# Fitting a two-helix minibinder to a STAS/SEC14 domain

How does a small, highly charged protein hold on to a surface that is part oil and part exposed backbone? That is the problem posed by this site on a STAS/SEC14 domain-containing protein from Flavobacteriaceae. Its helices display methionine, isoleucine and phenylalanine, while the neighboring loops offer polar groups that water already satisfies. A binder has to cover the first kind of surface without stranding the second.

The target sequence: MRVLLSYDFGNIKVFENYIISVMNEGVTVTSEVNKIINKVIDQYFPNKNFIYIAHRIHSYAVDPAVYTEISQIKNLTGVAVVSANRIALNNAEMEKIFTTKPFEIFYTIEEAVTWANTLNNNNNSTIKK

The starting binder, 63 residues long: DDDDDADDAEREALKEELYKEFFELQKAQQEIERYGDPDAEEEYYRLQDEMKDIVEKLERLRQ

All the structures and binding effects described here are computed, and none has been measured.

At the start, the binder's first helix runs along the target's S59–P64 stretch and reaches its F98. The second lies against the target's I87, N91, M94 and I97. Each trial is compared with the baseline, the best design so far.

## Along the two helices

What happens with E33→R and R34→E in the first helix and M51→P in the second? Computed binding goes down, and no reliable pose emerges. Binder E33 had hydrogen-bonded to target S59, R34 had grazed the target's E25 and G26, and M51 had rested against target M94. Proline in mid-helix is a natural suspect because it interrupts backbone hydrogen bonding, but the two charge reversals could also contribute.

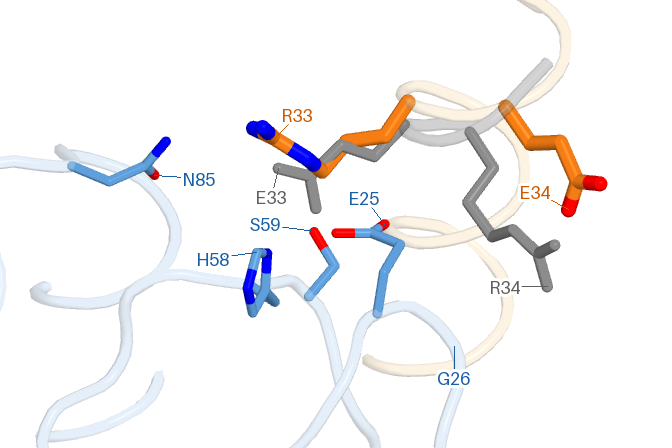
E33→R and R34→E near target E25, G26 and S59, with old side chains in gray, new ones in orange and target residues in blue. Only one of the repeated predictions is pictured each time, with dashes for its possible hydrogen bonds; the text goes by what most predictions agree on, which may be fewer bonds.

How do Q30→Y and L58→V, one on each helix, fare together? They are predicted to be tolerated, with no real gain, so the baseline stays. The tyrosine trades glutamine's hydrogen bonds to the target's V27 and S59 backbone for contact along S59, Y60 and A61. The shorter valine keeps target I97 but no longer reaches F98.

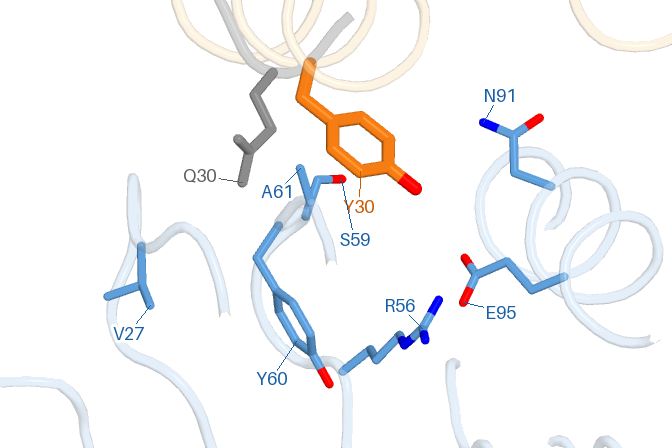
Q30→Y beside target V27, S59, Y60 and A61.

What about K20→R, Q26→Y and V55→L? This is a poorer predicted binder, with no trustworthy placement on the target. Binder K20 had only brushed target P64, but Q26 had hydrogen-bonded to the backbone of target V62, and V55 had sat against target M94 and I97. Enlarging those two interface residues may crowd the fit.

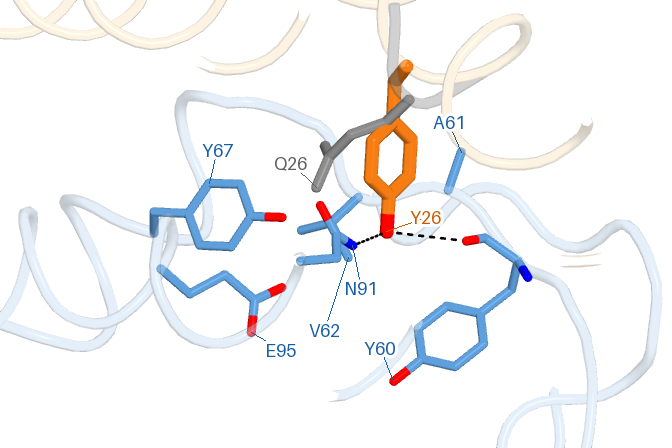
Q26→Y among target Y60, A61, V62 and E95.

Next, what do F23→Q and M51→I do? The modelled interaction gets weaker, and the pose becomes uncertain. Binder F23 had spread across target T28 and A61 through P64, a broad surface that flexible, polar glutamine probably covers poorly. Isoleucine also replaces the methionine touching target M94, so the blame cannot be assigned to one change.

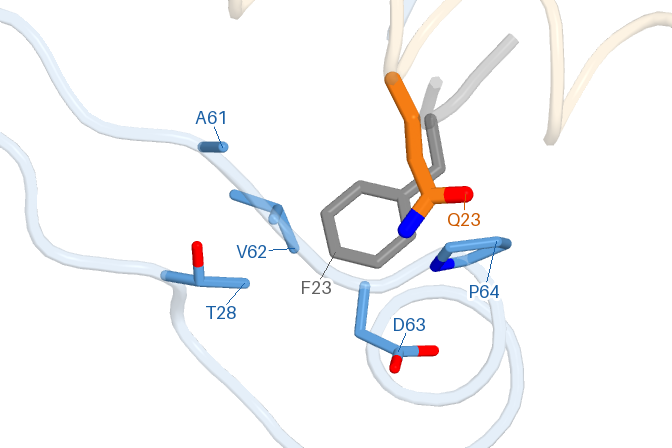
F23→Q against target T28, A61, V62, D63 and P64.

## The aromatic face and its neighbors

Where do F22→W, Q26→N and K52→W lead? Computed binding goes up, and all three enter the baseline. Binder W22 keeps phenylalanine's contacts with target M94 and F98 and adds P64 and E95. N26, one carbon shorter than glutamine, preserves the hydrogen bond to the target's V62 backbone.

On the second helix, W52 touches target E93 as well as M94 and hydrogen-bonds to N90. Tryptophan pairs a broad ring with a hydrogen-bond donor, which plausibly suits this mixed surface, though the credit belongs to the three changes together.

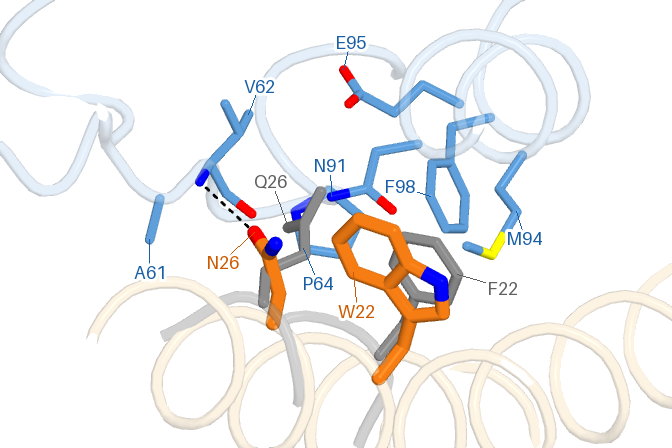
F22→W and Q26→N with target A61, V62, P64, M94, E95 and F98.

What follows from F23→Y, Y44→Q and E59→F? The variant is predicted to bind more weakly. Binder Y23 touches the same target residues as F23 did, and Q44 still meets target I87, though without a ring to lay against it. F59 loses the glutamate's contact with target I97, and W22 slips away from target E95. These modest shifts do not single out a cause.

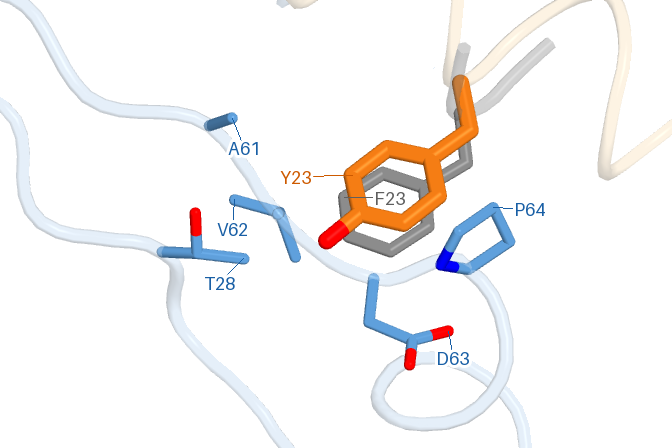
F23→Y beside target T28, V62, D63 and P64.

How does the binder respond to Y19→H, Q30→D and Y44→L? Computed binding drops sharply, leaving no credible pose. Binder Y19 had covered target P64, A65 and F98, and Y44 had met target I87. Q30 had hydrogen-bonded to target S59 while lying against Y60 and A61. An aspartate there might pay heavily for shedding water, but two aromatic contacts are altered at the same time.

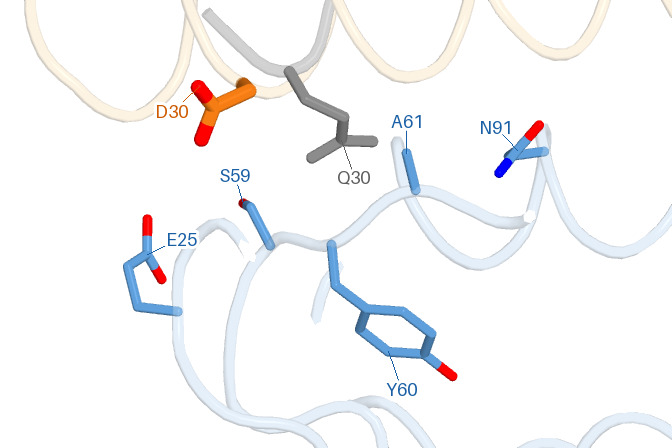
Q30→D near target E25, S59, Y60 and A61.

## Beside the target's loops

What does K27→L do alone, midway along the first helix? It is predicted to be damaging. The lysine had only skimmed target T28 and A61, and leucine makes firmer contact with A61. However, binder N26 loses A61, W22 loses target P64 and Y19 loses target A65. Despite new contacts elsewhere, the leucine seems to gain its foothold at its neighbors' expense.

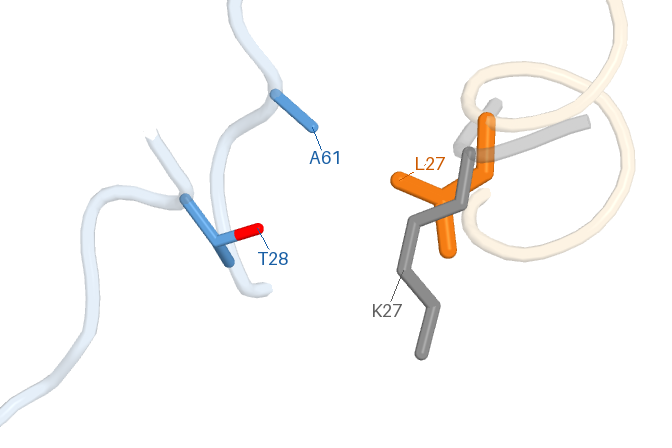
K27→L next to target T28 and A61.

And Y19→Q with Q30→I? Computed binding holds about level, and neither change is kept. Binder Q19 retains target P64 and F98 while letting go of A65. I30 lies along target S59, Y60 and A61 without the former hydrogen bond. Apparently neither the ring at 19 nor the amide at 30 is indispensable.

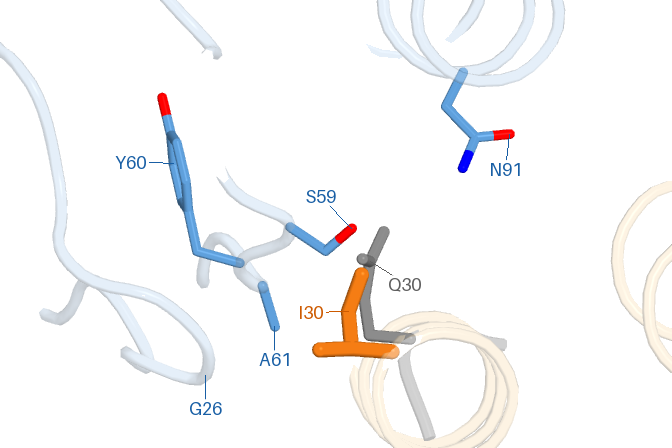
Q30→I alongside target G26, S59, Y60 and A61.

What comes of two tyrosines, E33→Y and L58→Y? The modelled interaction weakens. Binder Y33 turns a glancing approach to target S59 and N85 into full contact, including a hydrogen bond to N85, while Y58 keeps target F98. Meanwhile binder N26 loses target A61 and its bond to the V62 backbone. A gain at the rim may not repay that loss in the center.

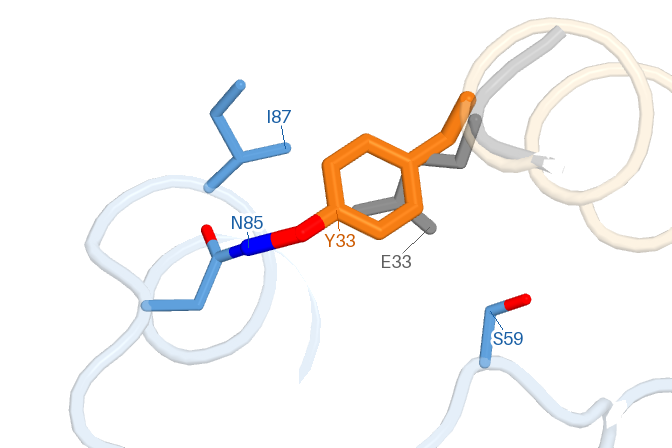
E33→Y near target S59, N85 and I87.

## Around the target's M94 helix

What is the effect of V55→F by itself, in the second helix? The design is a far poorer predicted binder, and no dependable pose is found. Valine had nestled against target M94 and I97. Phenylalanine is hydrophobic too, so size and shape are the likely problem: the ring probably holds the helices apart. That reading also fits the earlier trial containing V55→L.

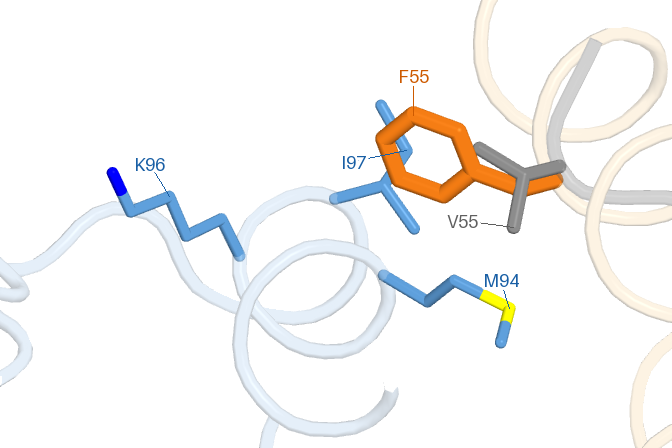
V55→F laid onto the earlier design's pose, with target M94, K96 and I97.

How do K15→E and W52→R compare with the baseline? They are predicted to be tolerated, but are not carried forward. Position 15 loses a faint contact with target T68. Binder R52 gives up tryptophan's hold on target N90 and E93 and only grazes M94. So small an effect suggests that W52's contacts matter less than their appearance implies.

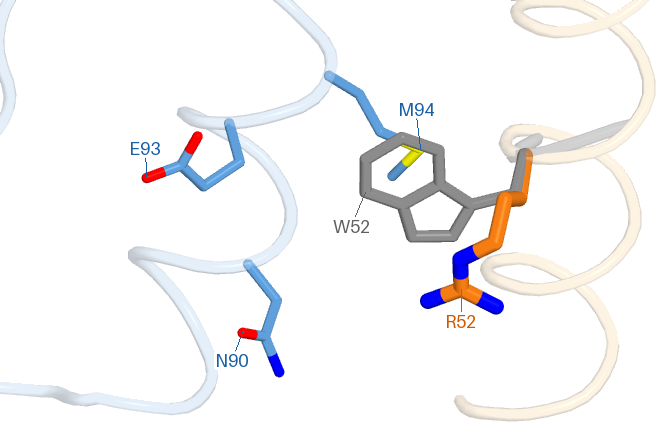
W52→R facing target N90, E93 and M94.

What if the tryptophan moves one helical turn, through W22→I and N26→W? The modelled interaction gets much weaker, with no convincing arrangement of the two proteins. The binder loses the ring that spanned target P64, M94, E95 and F98, along with the small amide bonded to the target's V62 backbone. Both aromatics tried at 26 have appeared in poorer designs, which hints at limited room, though neither was tested alone.

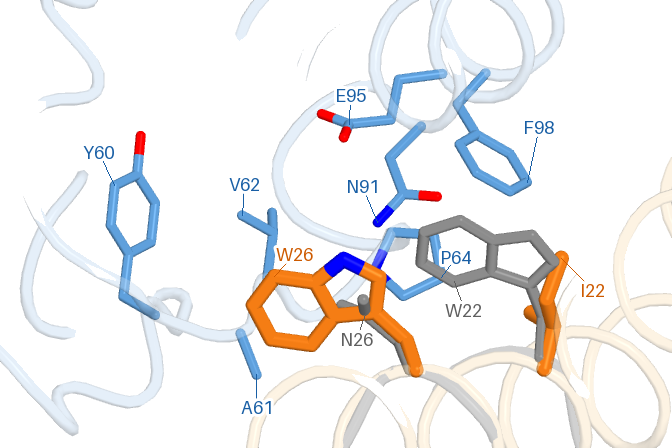
N26→W and W22→I laid onto the earlier design's pose, with target A61, V62, P64, E95 and F98.

What about E33→Y again, now with Y44→G and W52→L? Computed binding is essentially unchanged, so the baseline stands. Binder G44 cannot reach target I87, but Y33 now touches it and Q48 hydrogen-bonds to its backbone. L52 keeps only target M94. One helix may be covering surface that the other has vacated.

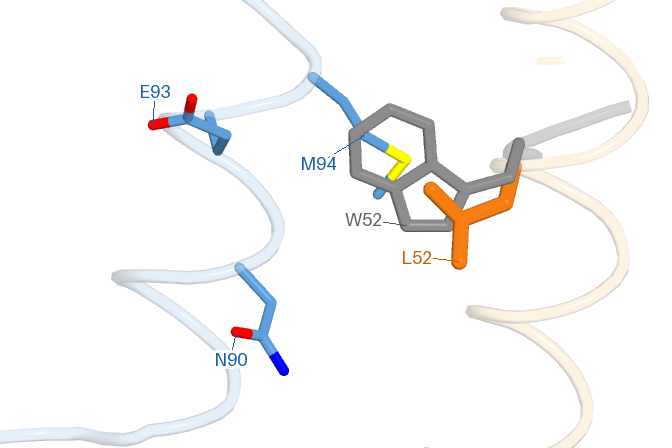
W52→L beside target N90, E93 and M94.

## The S59 loop and the periphery

What does Q30→V do on its own? The variant is predicted to bind more tightly and becomes the baseline. Valine gives up the hydrogen bond to target S59 but fits against G26, S59, Y60 and A61, and binder Q48 gains a bond to the target's I87 backbone.

A compact nonpolar group seems to suit this spot between two loops. The larger tyrosine and isoleucine brought no net gain and aspartate appeared in a much poorer design, although each came with other changes.

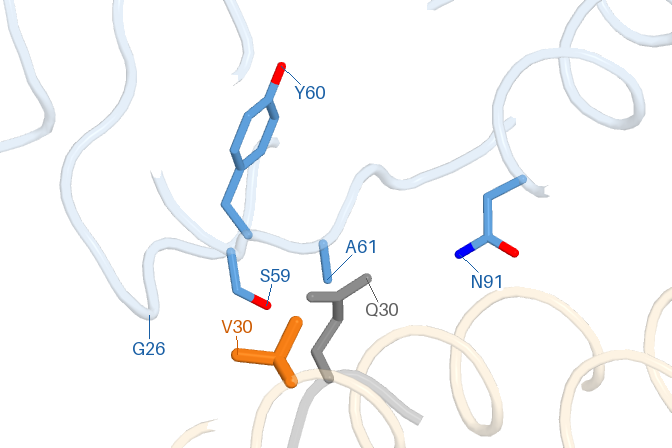
Q30→V among target G26, S59, Y60 and A61.

How do D3→I, in the binder's N-terminal tail, and Y19→H fare? Together they are predicted to be advantageous, and both are kept. Position 3 has no lasting contact with the target before or after. Binder H19 retains target P64 and F98 but drops A65, while L58 regains target I97 and R62 loses a bond to that residue's backbone.

These contacts do not clearly explain the gain. The result does suggest that histidine was not the main trouble when it accompanied Q30→D and Y44→L.

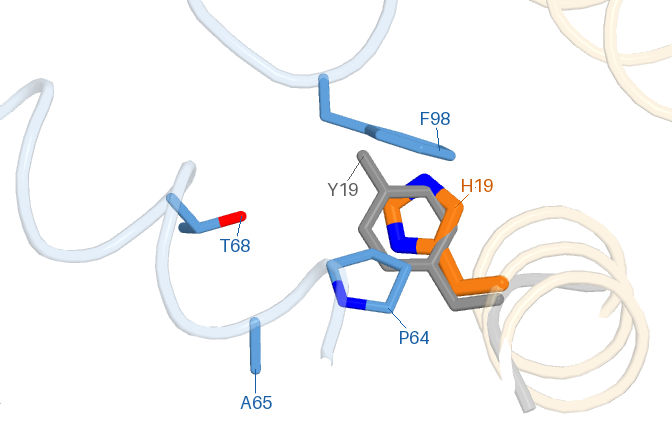
Y19→H near target P64, A65, T68 and F98.

What results from A6→M, E33→Q and E59→K? Computed binding rises, and the baseline takes all three. Binder M6 stays clear of the target, Q33 keeps a hydrogen bond to target S59, and K59 only brushes target I97, which the glutamate had contacted more firmly. Added contact does not account for this. Making a very acidic binder less negative might help near the target's carboxylates, but that is an inference.

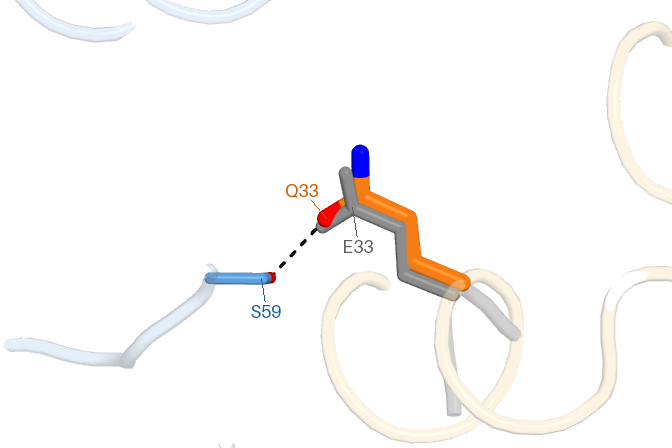
E33→Q beside target S59.

What of P38→G, D49→A and E56→R, all in the second helix? The modelled interaction stays about the same, and the changes are left behind. None of these positions holds the target before or after. The set also removes negative charge, so charge alone is no general recipe.

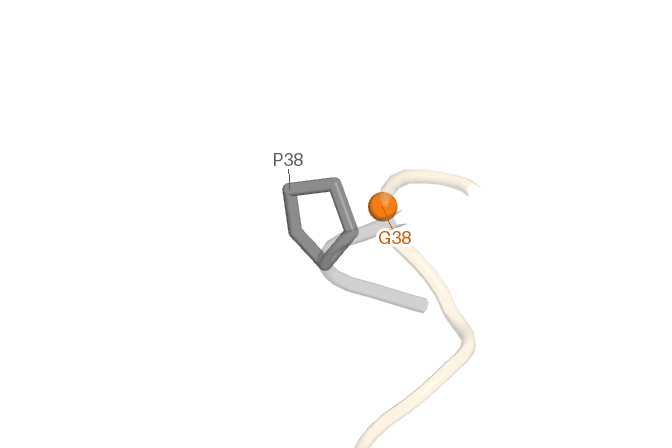
P38→G, with no target residue close enough to be drawn.

## The assembled interface

The best design overall carries D3→I, A6→M, Y19→H, F22→W, Q26→N, Q30→V, E33→Q, K52→W and E59→K. It is a far better predicted binder than the start, and its interface is modelled with confidence.

Its sequence: DDIDDMDDAEREALKEELHKEWFELNKAQVEIQRYGDPDAEEEYYRLQDEMWDIVEKLKRLRQ

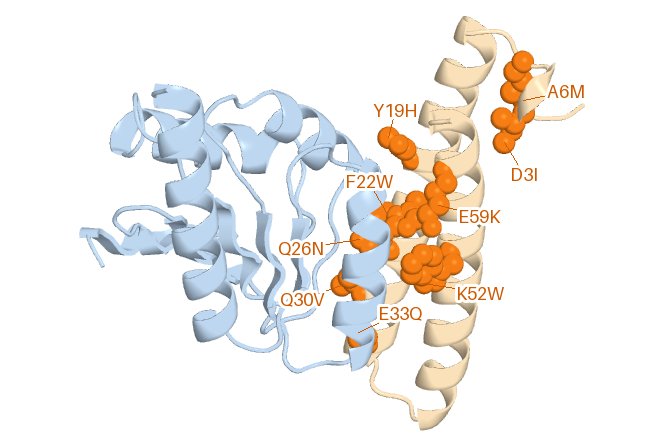
The whole final complex, with the target in pale blue, the binder in pale orange and side chains that differ from the start as orange spheres.

## What this target wants

On the binder's first helix, the predictions favor broad aromatics at 22 and 23, with tryptophan over target P64 and F98 and phenylalanine across T28 and V62–P64. They favor a small amide at 26 to meet the target's V62 backbone, a compact valine at 30 between the target's loops, and a hydrogen-bonding side chain at 33 beside target S59. Position 19 is more flexible, reaching target P64 and F98 as tyrosine, glutamine or histidine.

On the second helix, the favored pattern is an aliphatic strip of M51, V55 and L58 against target M94, I97 and F98. Binder Y44 and Q48, with Q29 from the first helix, supply hydrogen bonds to target N91. Positions 44 and 52 can give up their rings in some combinations with little predicted cost.

The predictions argue most directly against a bulky ring at 55 and leucine at 27. With less certainty, they discourage aromatics at 26, aspartate at 30, stripping the rings from 22 or 23, and proline at 51. They favor side chains sized to their spot, which add contact without disturbing their neighbors' hold on the target.